# Tuning a minibinder against an Orc1-like AAA ATPase

The target is an Orc1-like AAA ATPase domain-containing protein from Actinomycetes, possibly just one domain of it: MLALSDAGPPLLNRQRERTVLDGLLEDVRAGRGRALMLRGEAGVGKSALLRHTLEAAAGMRVVRAAGVESEMELAYAGLHLLVAPLLDGLEGLPGPQRDALGVAFGLRQGNPPDRFMVGLAVLTLLAEAAEERALLCVVDDTQWLDRSSAQVLAFVARRLLAEPVGIVFAAREPGREFQGLAELEVRGLAGPDAHTLLRSVIRFPLDDRIKERILAETNGNPLALLELPRGLSA

The starting design is a 75-residue minibinder: MSYVDVMREVLSEVLSEDDFDDFDEDDYEYASKILDKFLEENKGLSPEEQFKEFLKEFGRVLSRRGIRRLDRVFR

In silico complex, binder last:
């Protein structure tokens, strides 16, 4: 009956978190750039909140990427993945910015670029990509970005105020580069929502003490609650 | 204070907000490297023309306060 999703636990309510993300989208549509870090433990529901945000981004241009642990030593790999769909705008950038980004992505030969110049180039690229429709960028598993990408994206995220660009990051533990960025902590489900999920996966009555212990031990983590049927199907 | 000094201070202020410095350089030294390259690439321009090019290249990241400081230098 209930599916265990590879994208994470289902979005059961999360009214506070959904309100914050919907508000971000409204700000971005109104031309107010925003950045937000979703922070939380594995399995807590960050990916489901990202899916909600993507579904609510009707009428916006969307790009997305995820950090990949095996690519953390590849300079600019995460950044390249994110902005690859926008690179038709590369030739329209001011010359020094175009050159820096081109070298960063291995598209042209040159000395290693300053990360500041790469950041400026990305900010310009995103701003221009957002001219006709507001732009939403989604970056999952931010803890697995290579350092150069993380530094550049953190720089860009702090400078979106006049651009119709939104960036939503998700991380278990954000790197220090993202300190000071607006955060939304995604915690385990609150009692009513956790209880509702527990009822949906346990098809037989449980003693109230056992229910309370299960909720305390799982800390309301949706993935932990969804895994229970494998251990309790008696 | 020269317009070049003000450009350097404004860039240094921008860089101080982020941890771009992977080397044993402070933000002022890093800003100086960026500015020196900009000035070399624009060395044939008058100071006023260099100011216009500076704003075209860097204006998107400058604070309103920084832009006002630069504007006062060229009034």
């Amino acid at each position: 009956m209930l599916a265990l999703s590879d994208a994470g636990p289902p979005l059961l309510n999360r009214q506070r978190e959904r309100t914050v993300l919907d508000g971000l989208l409204e700000d971005v549509r109104a031309g107010r750039g925003r950045a937000l870090m979703l922070r939380g433990e594995a399995g807590v529901g960050k990916s489901a909140l990202l899916r909600h945000t993507l579904e609510a981004a009707a009428g916006m241009r969307v790009v997305r990427a995820a950090g990949v642990e095996s690519e953390m030593e590849l300079a600019y790999a995460g950044l390249h993945l994110l902005v690859a769909p926008l690179l038709d705008g590369l030739e329209g950038l001011p010359g020094p910015q175009r050159d820096a980004l081109g070298v960063a992505f291995g598209l042209r030969q040159g000395n290693p670029p300053d990360r500041f110049m790469v950041g400026l180039a990305v900010l310009t690229l995103l701003a221009e990509a957002a001219e006709e429709r507001a732009l939403l960028c989604v970056v999952d598993d931010t803890q697995w970005l290579d350092r150069s990408s993380a530094q550049v994206l953190a720089f860009v995220a702090r400078r979106l105020l006049a651009e119709p660009v939104g960036i939503v990051f998700a991380a278990r533990e954000p790197g220090r580069e993202f300190q000071g960025l607006a955060e939304l902590e995604v915690r385990g489900l609150a009692g009513p929502d956790a209880h509702t999920l527990l009822r949906s996966v346990i098809r037989f009555p449980l003693d109230d003490r056992i229910k309370e212990r299960i909720l305390a031990e799982t800390n309301g983590n949706p993935l932990a609650l969804l895994e229970l049927p494998r251990g309790l199907s008696a | 204070m020269s317009y070049v000094d003000v450009m350097r201070e404004v860039l240094s202020e921008v860089l101080s907000e982020d941890d771009f410095d992977d080397f044993d350089e402070d933000d002022y030294e890093y800003a100086s490297k960026i500015l020196d390259k900009f000035l070399e690439e624009n060395k044939g321009l008058s100071p006023e023309e260099q100011f216009k090019e500076f704003l075209k290249e860097f204006g998107r990241v400058l604070s309103r306060r920084g832009i006002r400081r630069l504007d006062r230098v060229f009034r």

The site is largely helical. The target presents a hydrophobic patch of Phe116, Leu120, Leu123 and Phe155, bordered by Arg115, Arg158, Arg159, Asp114 and Glu163, with Pro94, Pro96 and Gln97 to one side. The binder covers it with three helices and a loop. Throughout, residues numbered above 90 are the target's and the rest are the binder's.

Nothing here is measured in the lab; the structures and outcomes alike are computed predictions.

## Round 1

With Asp18 to Phe, Tyr30 to Asn, Glu57 to Tyr and Val61 to Leu in place, predicted binding is far weaker than for the starting design. No reliable pose emerges. Phenylalanine cannot keep Asp18's salt bridges to the target's Arg158 and Arg159, a plausible cost, though any of the four mutations could contribute.

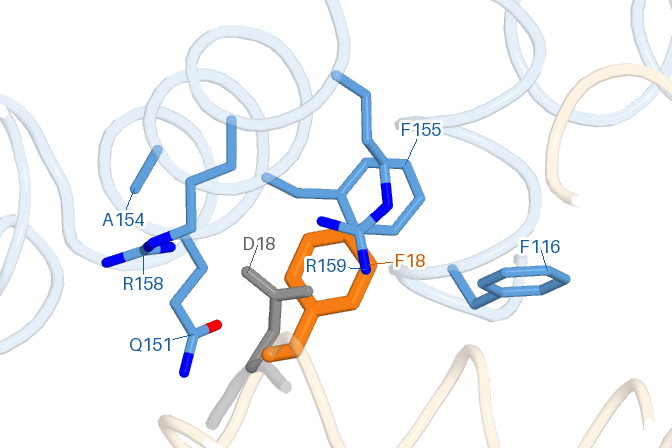
Asp18 to Phe, overlaid on the earlier pose near Phe155, Arg158 and Arg159, with the old side chain gray, the new one orange and target residues blue. The close-ups each come from a single predicted structure, whose polar contacts are dashed; the discussion ignores those that don't recur across predictions.

## Round 2

Owing to Phe20 to Leu and Ile34 to Asp, the modelled complex weakens sharply, and its arrangement becomes uncertain. Both original residues lie against the target's Phe116. Aspartate at 34 would put a charge beside that ring, probably a poor substitute for isoleucine.

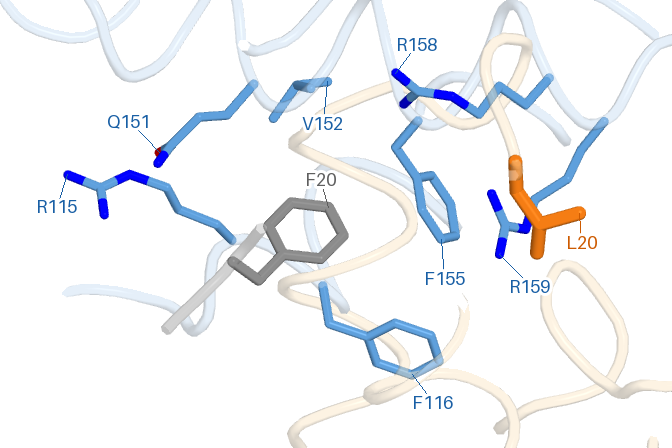
Phe20 to Leu, overlaid on the earlier pose near Arg115, Phe116 and Phe155.

## Round 3

Glu17 to Asn, Asp18 to Gly, Asp19 to Glu and Phe58 to Tyr together are a predicted impairment. Without a trustworthy pose, we can only infer why: glycine removes the arginine salt bridges, while tyrosine adds a hydroxyl where Phe58 meets the target's hydrophobic Phe116 and Leu120.

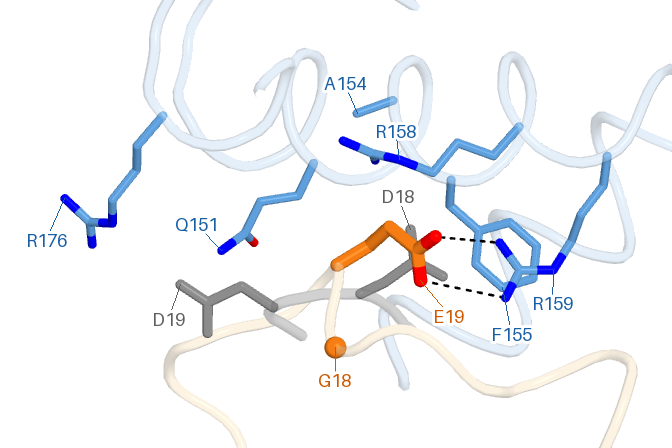
Asp19 to Glu and Asp18 to Gly, with Arg158, Arg159 and Arg176.

## Round 4

Once Val14 to Leu, Leu15 to Val, Ile34 to Phe and Glu57 to Tyr are made, the binder is expected to grip more loosely. Its placement is again unclear. Leu15 and Ile34 both touch the target's Phe116, so shrinking one and enlarging the other may spoil the fit.

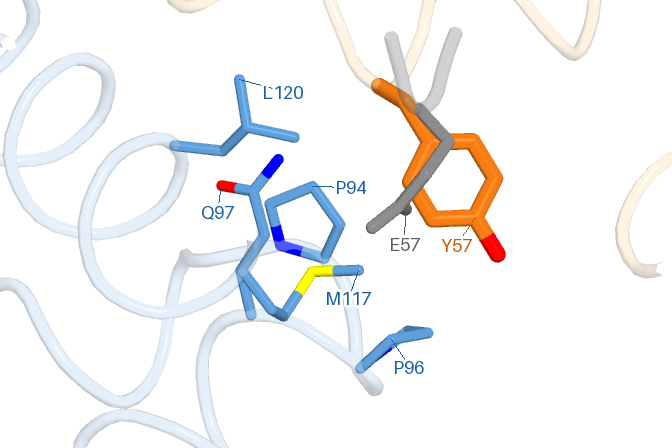
Glu57 to Tyr, with Pro94, Pro96 and Gln97.

## Round 5

Leu11 to Met with Glu41 to Phe seems to hurt predicted binding badly, leaving no dependable pose. Leu11 has no stable target contact and Glu41 only grazes Pro96, so the contacts do not explain this. The starting design remains the current lead.

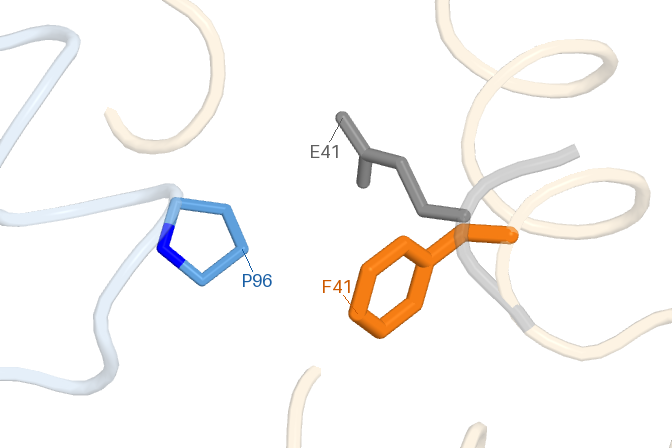
Glu41 to Phe, overlaid on the earlier pose near Pro96.

## Round 6

With Tyr30 to His in place, predicted binding is far stronger. In the second helix, tyrosine rests against the target's Asp114 and Phe116; histidine leaves Phe116 and hydrogen-bonds to Asp114. The smaller ring probably positions a donor better for that carboxylate. Elsewhere, Val14 gains packing with Phe116, Glu57 with Gln97, and Phe58 with Met117. This becomes the current lead.

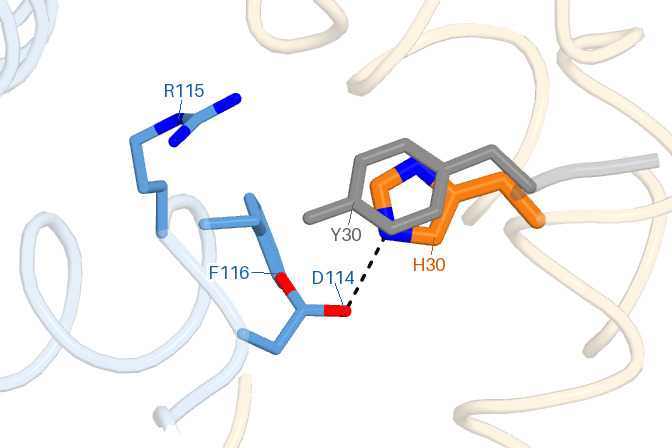
Tyr30 to His, with Asp114, Arg115 and Phe116.

## Round 7

Owing to Leu15 to Tyr, Asp18 to Trp, His30 to Tyr and Val61 to Gln, the computed complex weakens greatly and has no settled pose. This undoes the histidine gain, removes the acid facing the target's arginines and puts an amide on the hydrophobic patch. Their separate costs are unknown.

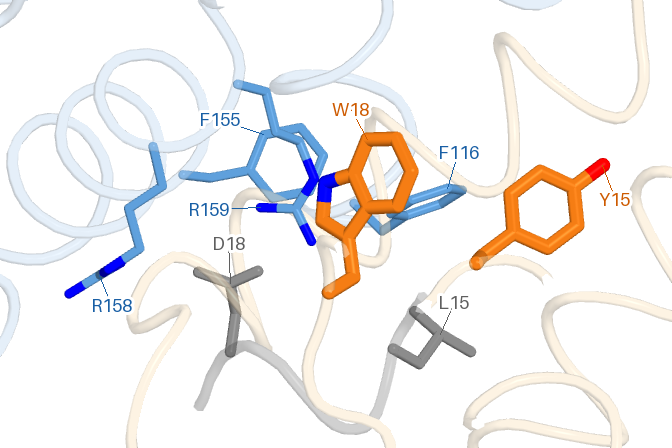
Asp18 to Trp and Leu15 to Tyr, overlaid on the earlier pose near Phe116, Arg158 and Arg159.

## Round 8

Leu15 to Val with Glu57 to Tyr is a large predicted impairment. Val15 still reaches the target's Phe116. Tyr57 keeps the backbone hydrogen bond to Gln97 but trades packing on that residue for Pro94, and Phe58 loses Met117. The third helix may sit less well, although these modest shifts hardly explain so large a drop.

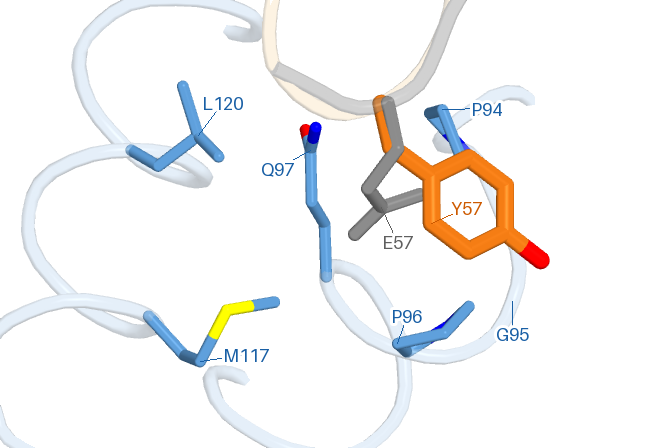
Glu57 to Tyr, with Pro94, Pro96, Gln97 and Met117.

## Round 9

Once Leu15 to Ile, Asp18 to Asn, Tyr28 to Leu and Arg72 to Glu are made, the modelled grip loosens. Ile15 retains the target's Phe116, and positions 28 and 72 make no lasting target contact. Asn18 still touches Phe155 but loses both arginine salt bridges. Since asparagine has nearly aspartate's shape, the missing charge is the likeliest cause.

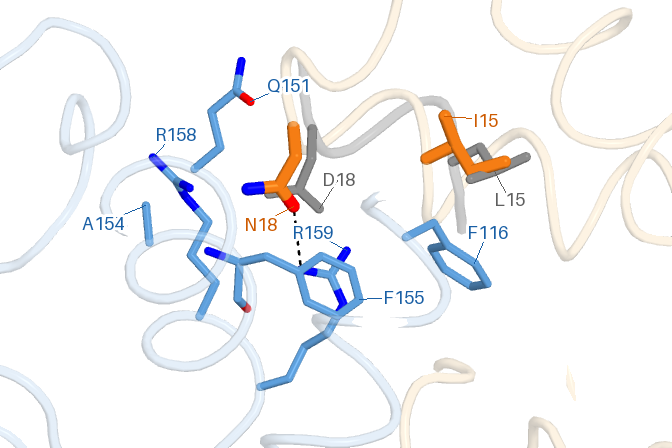
Asp18 to Asn and Leu15 to Ile, with Phe116, Phe155, Arg158 and Arg159.

## Round 10

Pro47 to Lys with Glu57 to Gln seems to help predicted binding, and both pass into the current lead. Position 47 stays off the interface, while Gln57 keeps glutamate's contacts with the target's Pro96 and Gln97. The contacts leave the gain unexplained; a neutral amide may suit this uncharged spot, or replacing proline may steady the third helix.

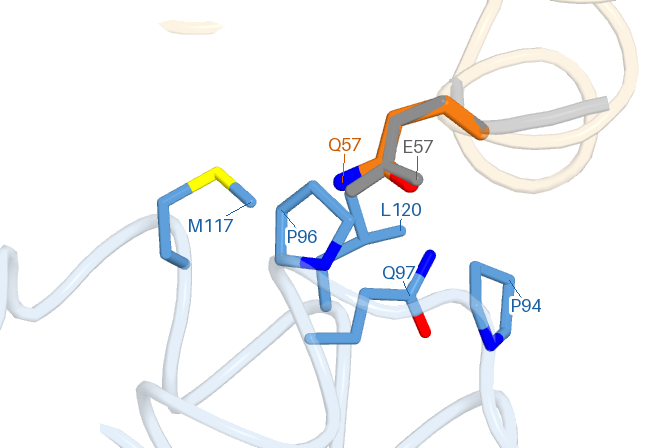
Glu57 to Gln, with Pro94, Pro96 and Gln97.

## Round 11

With Leu15 to Phe in place, predicted binding is about the same, so the current lead stands. Either side chain covers the target's Phe116. Glu17 loses its salt bridge to Arg159, and Asp18 loses Phe155 and Arg158, but Asp19 engages all three. Neighboring acids can apparently substitute for one another.

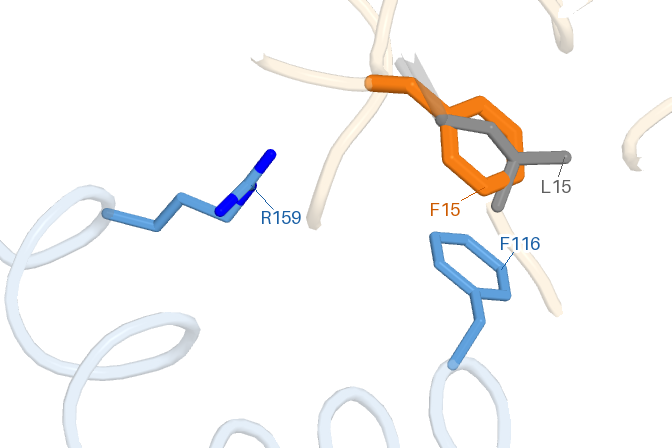
Leu15 to Phe, with Phe116 and Arg159.

## Round 12

After Phe20 to Glu, the modelled complex holds about as well as before, and the mutation is not kept. This loop residue leaves the target's Arg115, Phe116, Gln151 and Phe155 for Glu177, and Asp22 loses its salt bridge to Arg115. Despite its extensive contacts, the ring seems dispensable.

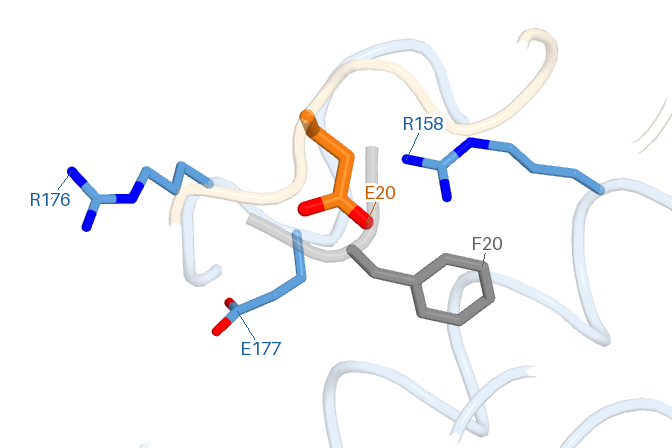
Phe20 to Glu, with the old binder overlaid on the new pose near Arg158, Arg176 and Glu177.

## Round 13

Asp19 to Ser, Phe20 to Tyr, Gln57 to Met and Val61 to Ile amount to a predicted impairment. Ser19 makes no steady contact, Tyr20 merely brushes the target's Arg176, and Met57 adds Pro94. Ile61 loses Phe155 and Val14 loses Phe116, so poorer coverage of the hydrophobic patch may contribute.

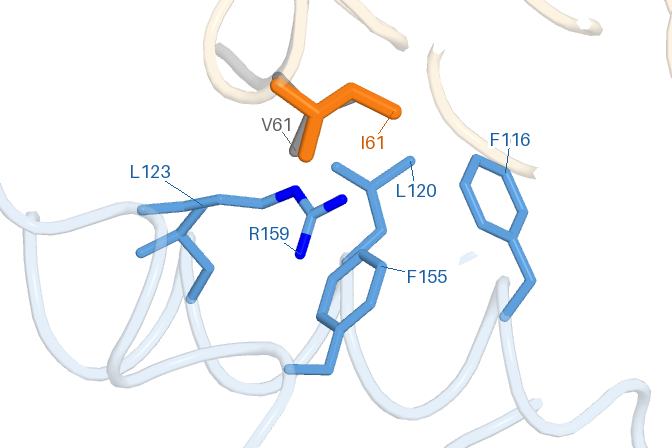
Val61 to Ile, with Phe116, Leu120, Phe155 and Arg159.

## Round 14

Once Val14 to Glu, Phe20 to Tyr, Asp22 to Gly and Arg60 to Glu are made, the predicted grip is far looser, with no convincing pose. Arg60's salt bridge to the target's Glu163 would become a likely repulsion. Glu14 also brings charge toward Phe116, and Gly22 cannot pair with Arg115.

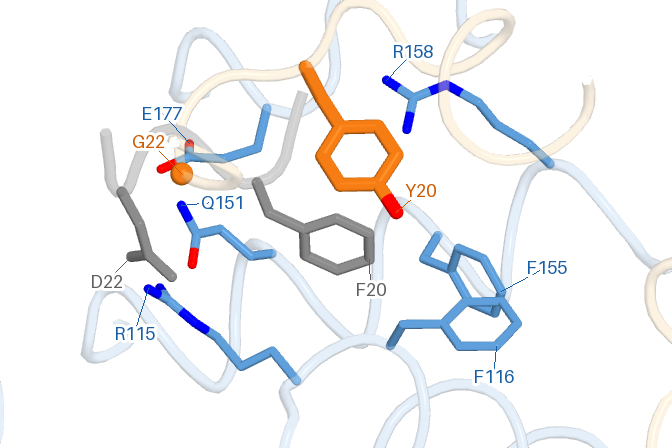
Phe20 to Tyr and Asp22 to Gly, overlaid on the earlier pose near Arg115, Phe116 and Phe155.

## Round 15

Phe20 to Tyr alone seems neutral for predicted binding, leaving the current lead unchanged. Tyrosine abandons phenylalanine's contacts to lie against the target's Arg158 and hydrogen-bond to it, while Val61 loses Phe155. Neither change alone, then, readily explains the setbacks in rounds 13 and 14.

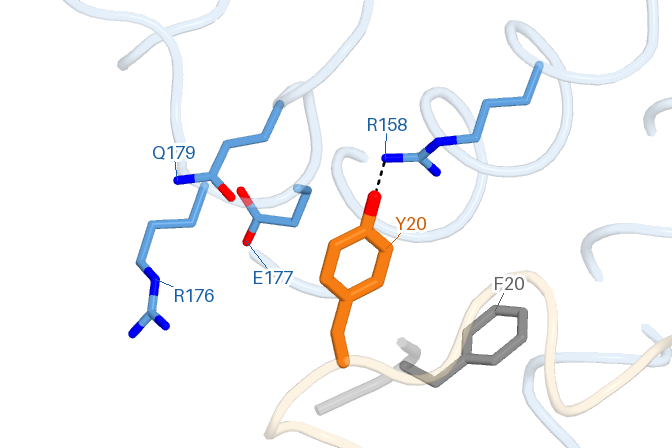
Phe20 to Tyr, with the old binder overlaid on the new pose near Arg158, Arg176 and Glu177.

## Round 16

With Asp18 to Glu, Asp22 to Gln, Lys33 to Arg and Lys56 to Arg in place, predicted binding is stronger, and all four join the current lead.

Glu18 keeps both arginine salt bridges and adds packing against the target's Arg159. Gln22 trades its Arg115 salt bridge for hydrogen bonds to the backbone of Pro113 and Arg115. Arg33 forms a new salt bridge with Asp114, which Gln22 and Phe23 now also touch. Arg56 and Gln57 settle against Pro94, while Val14 loses Phe116 and Arg159. Better complementarity around Asp114 is an attractive explanation, but no single mutation can take the credit.

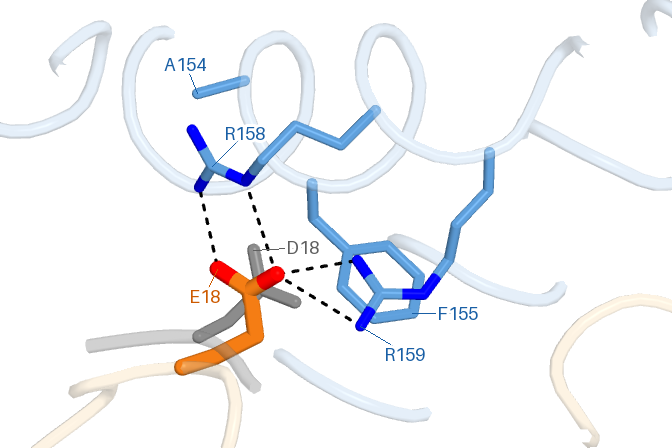
Asp18 to Glu, with Phe155, Arg158 and Arg159.

## Round 17

Owing to Phe23 to Met, Arg56 to Met, Arg60 to Tyr and Val61 to Met, the modelled complex weakens sharply and cannot be placed reliably. Tyr60 cannot keep the salt bridge to the target's Glu163, and methionine may crowd Val61's niche among Phe116, Leu120, Phe155 and Arg159.

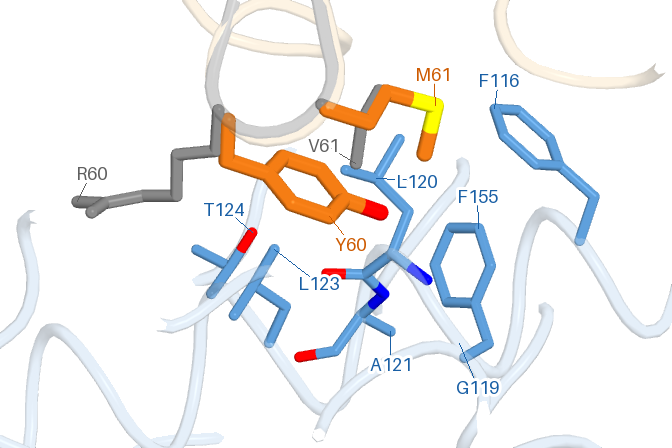
Arg60 to Tyr and Val61 to Met, overlaid on the earlier pose near Phe116, Leu120, Leu123 and Phe155.

## What this target wants

The best design comes from round 16 and is predicted to bind far better than the start, with a confidently modelled interface. It carries Glu18, Gln22, His30, Arg33, Lys47, Arg56 and Gln57: MSYVDVMREVLSEVLSEEDFDQFDEDDYEHASRILDKFLEENKGLSKEEQFKEFLRQFGRVLSRRGIRRLDRVFR

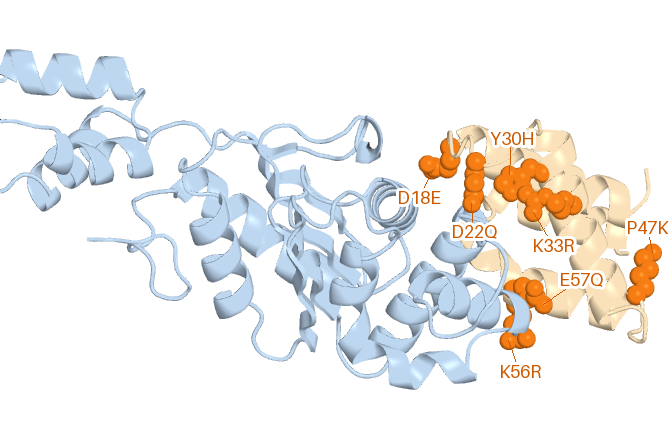
The final complex, with the target pale blue, the binder pale orange and side chains that differ from the start as orange spheres.

The predictions favor a hydrophobic center with matched polar edges. The binder's Leu15, Ile34, Phe58 and Val61 surround the target's Phe116, with the last two also covering Leu120. Position 15 accepts phenylalanine, and position 20 tolerates phenylalanine, tyrosine or glutamate.

At the edges, they favor an acid at 18 for Arg158 and Arg159, and Arg60 opposite Glu163. Histidine at 30, hydrogen-bonded to Asp114, is the only gain traced to a single mutation. Gln22 and Arg33 nearby, and Arg56 and Gln57 beside the target's prolines, are supported only in combination.

The changes to avoid are losing the charge at 18 or 60, adding polarity to the hydrophobic center, enlarging Val61 and placing tyrosine at 57. Each appears only alongside other mutations in designs predicted to bind worse, so these remain cautions rather than isolated effects.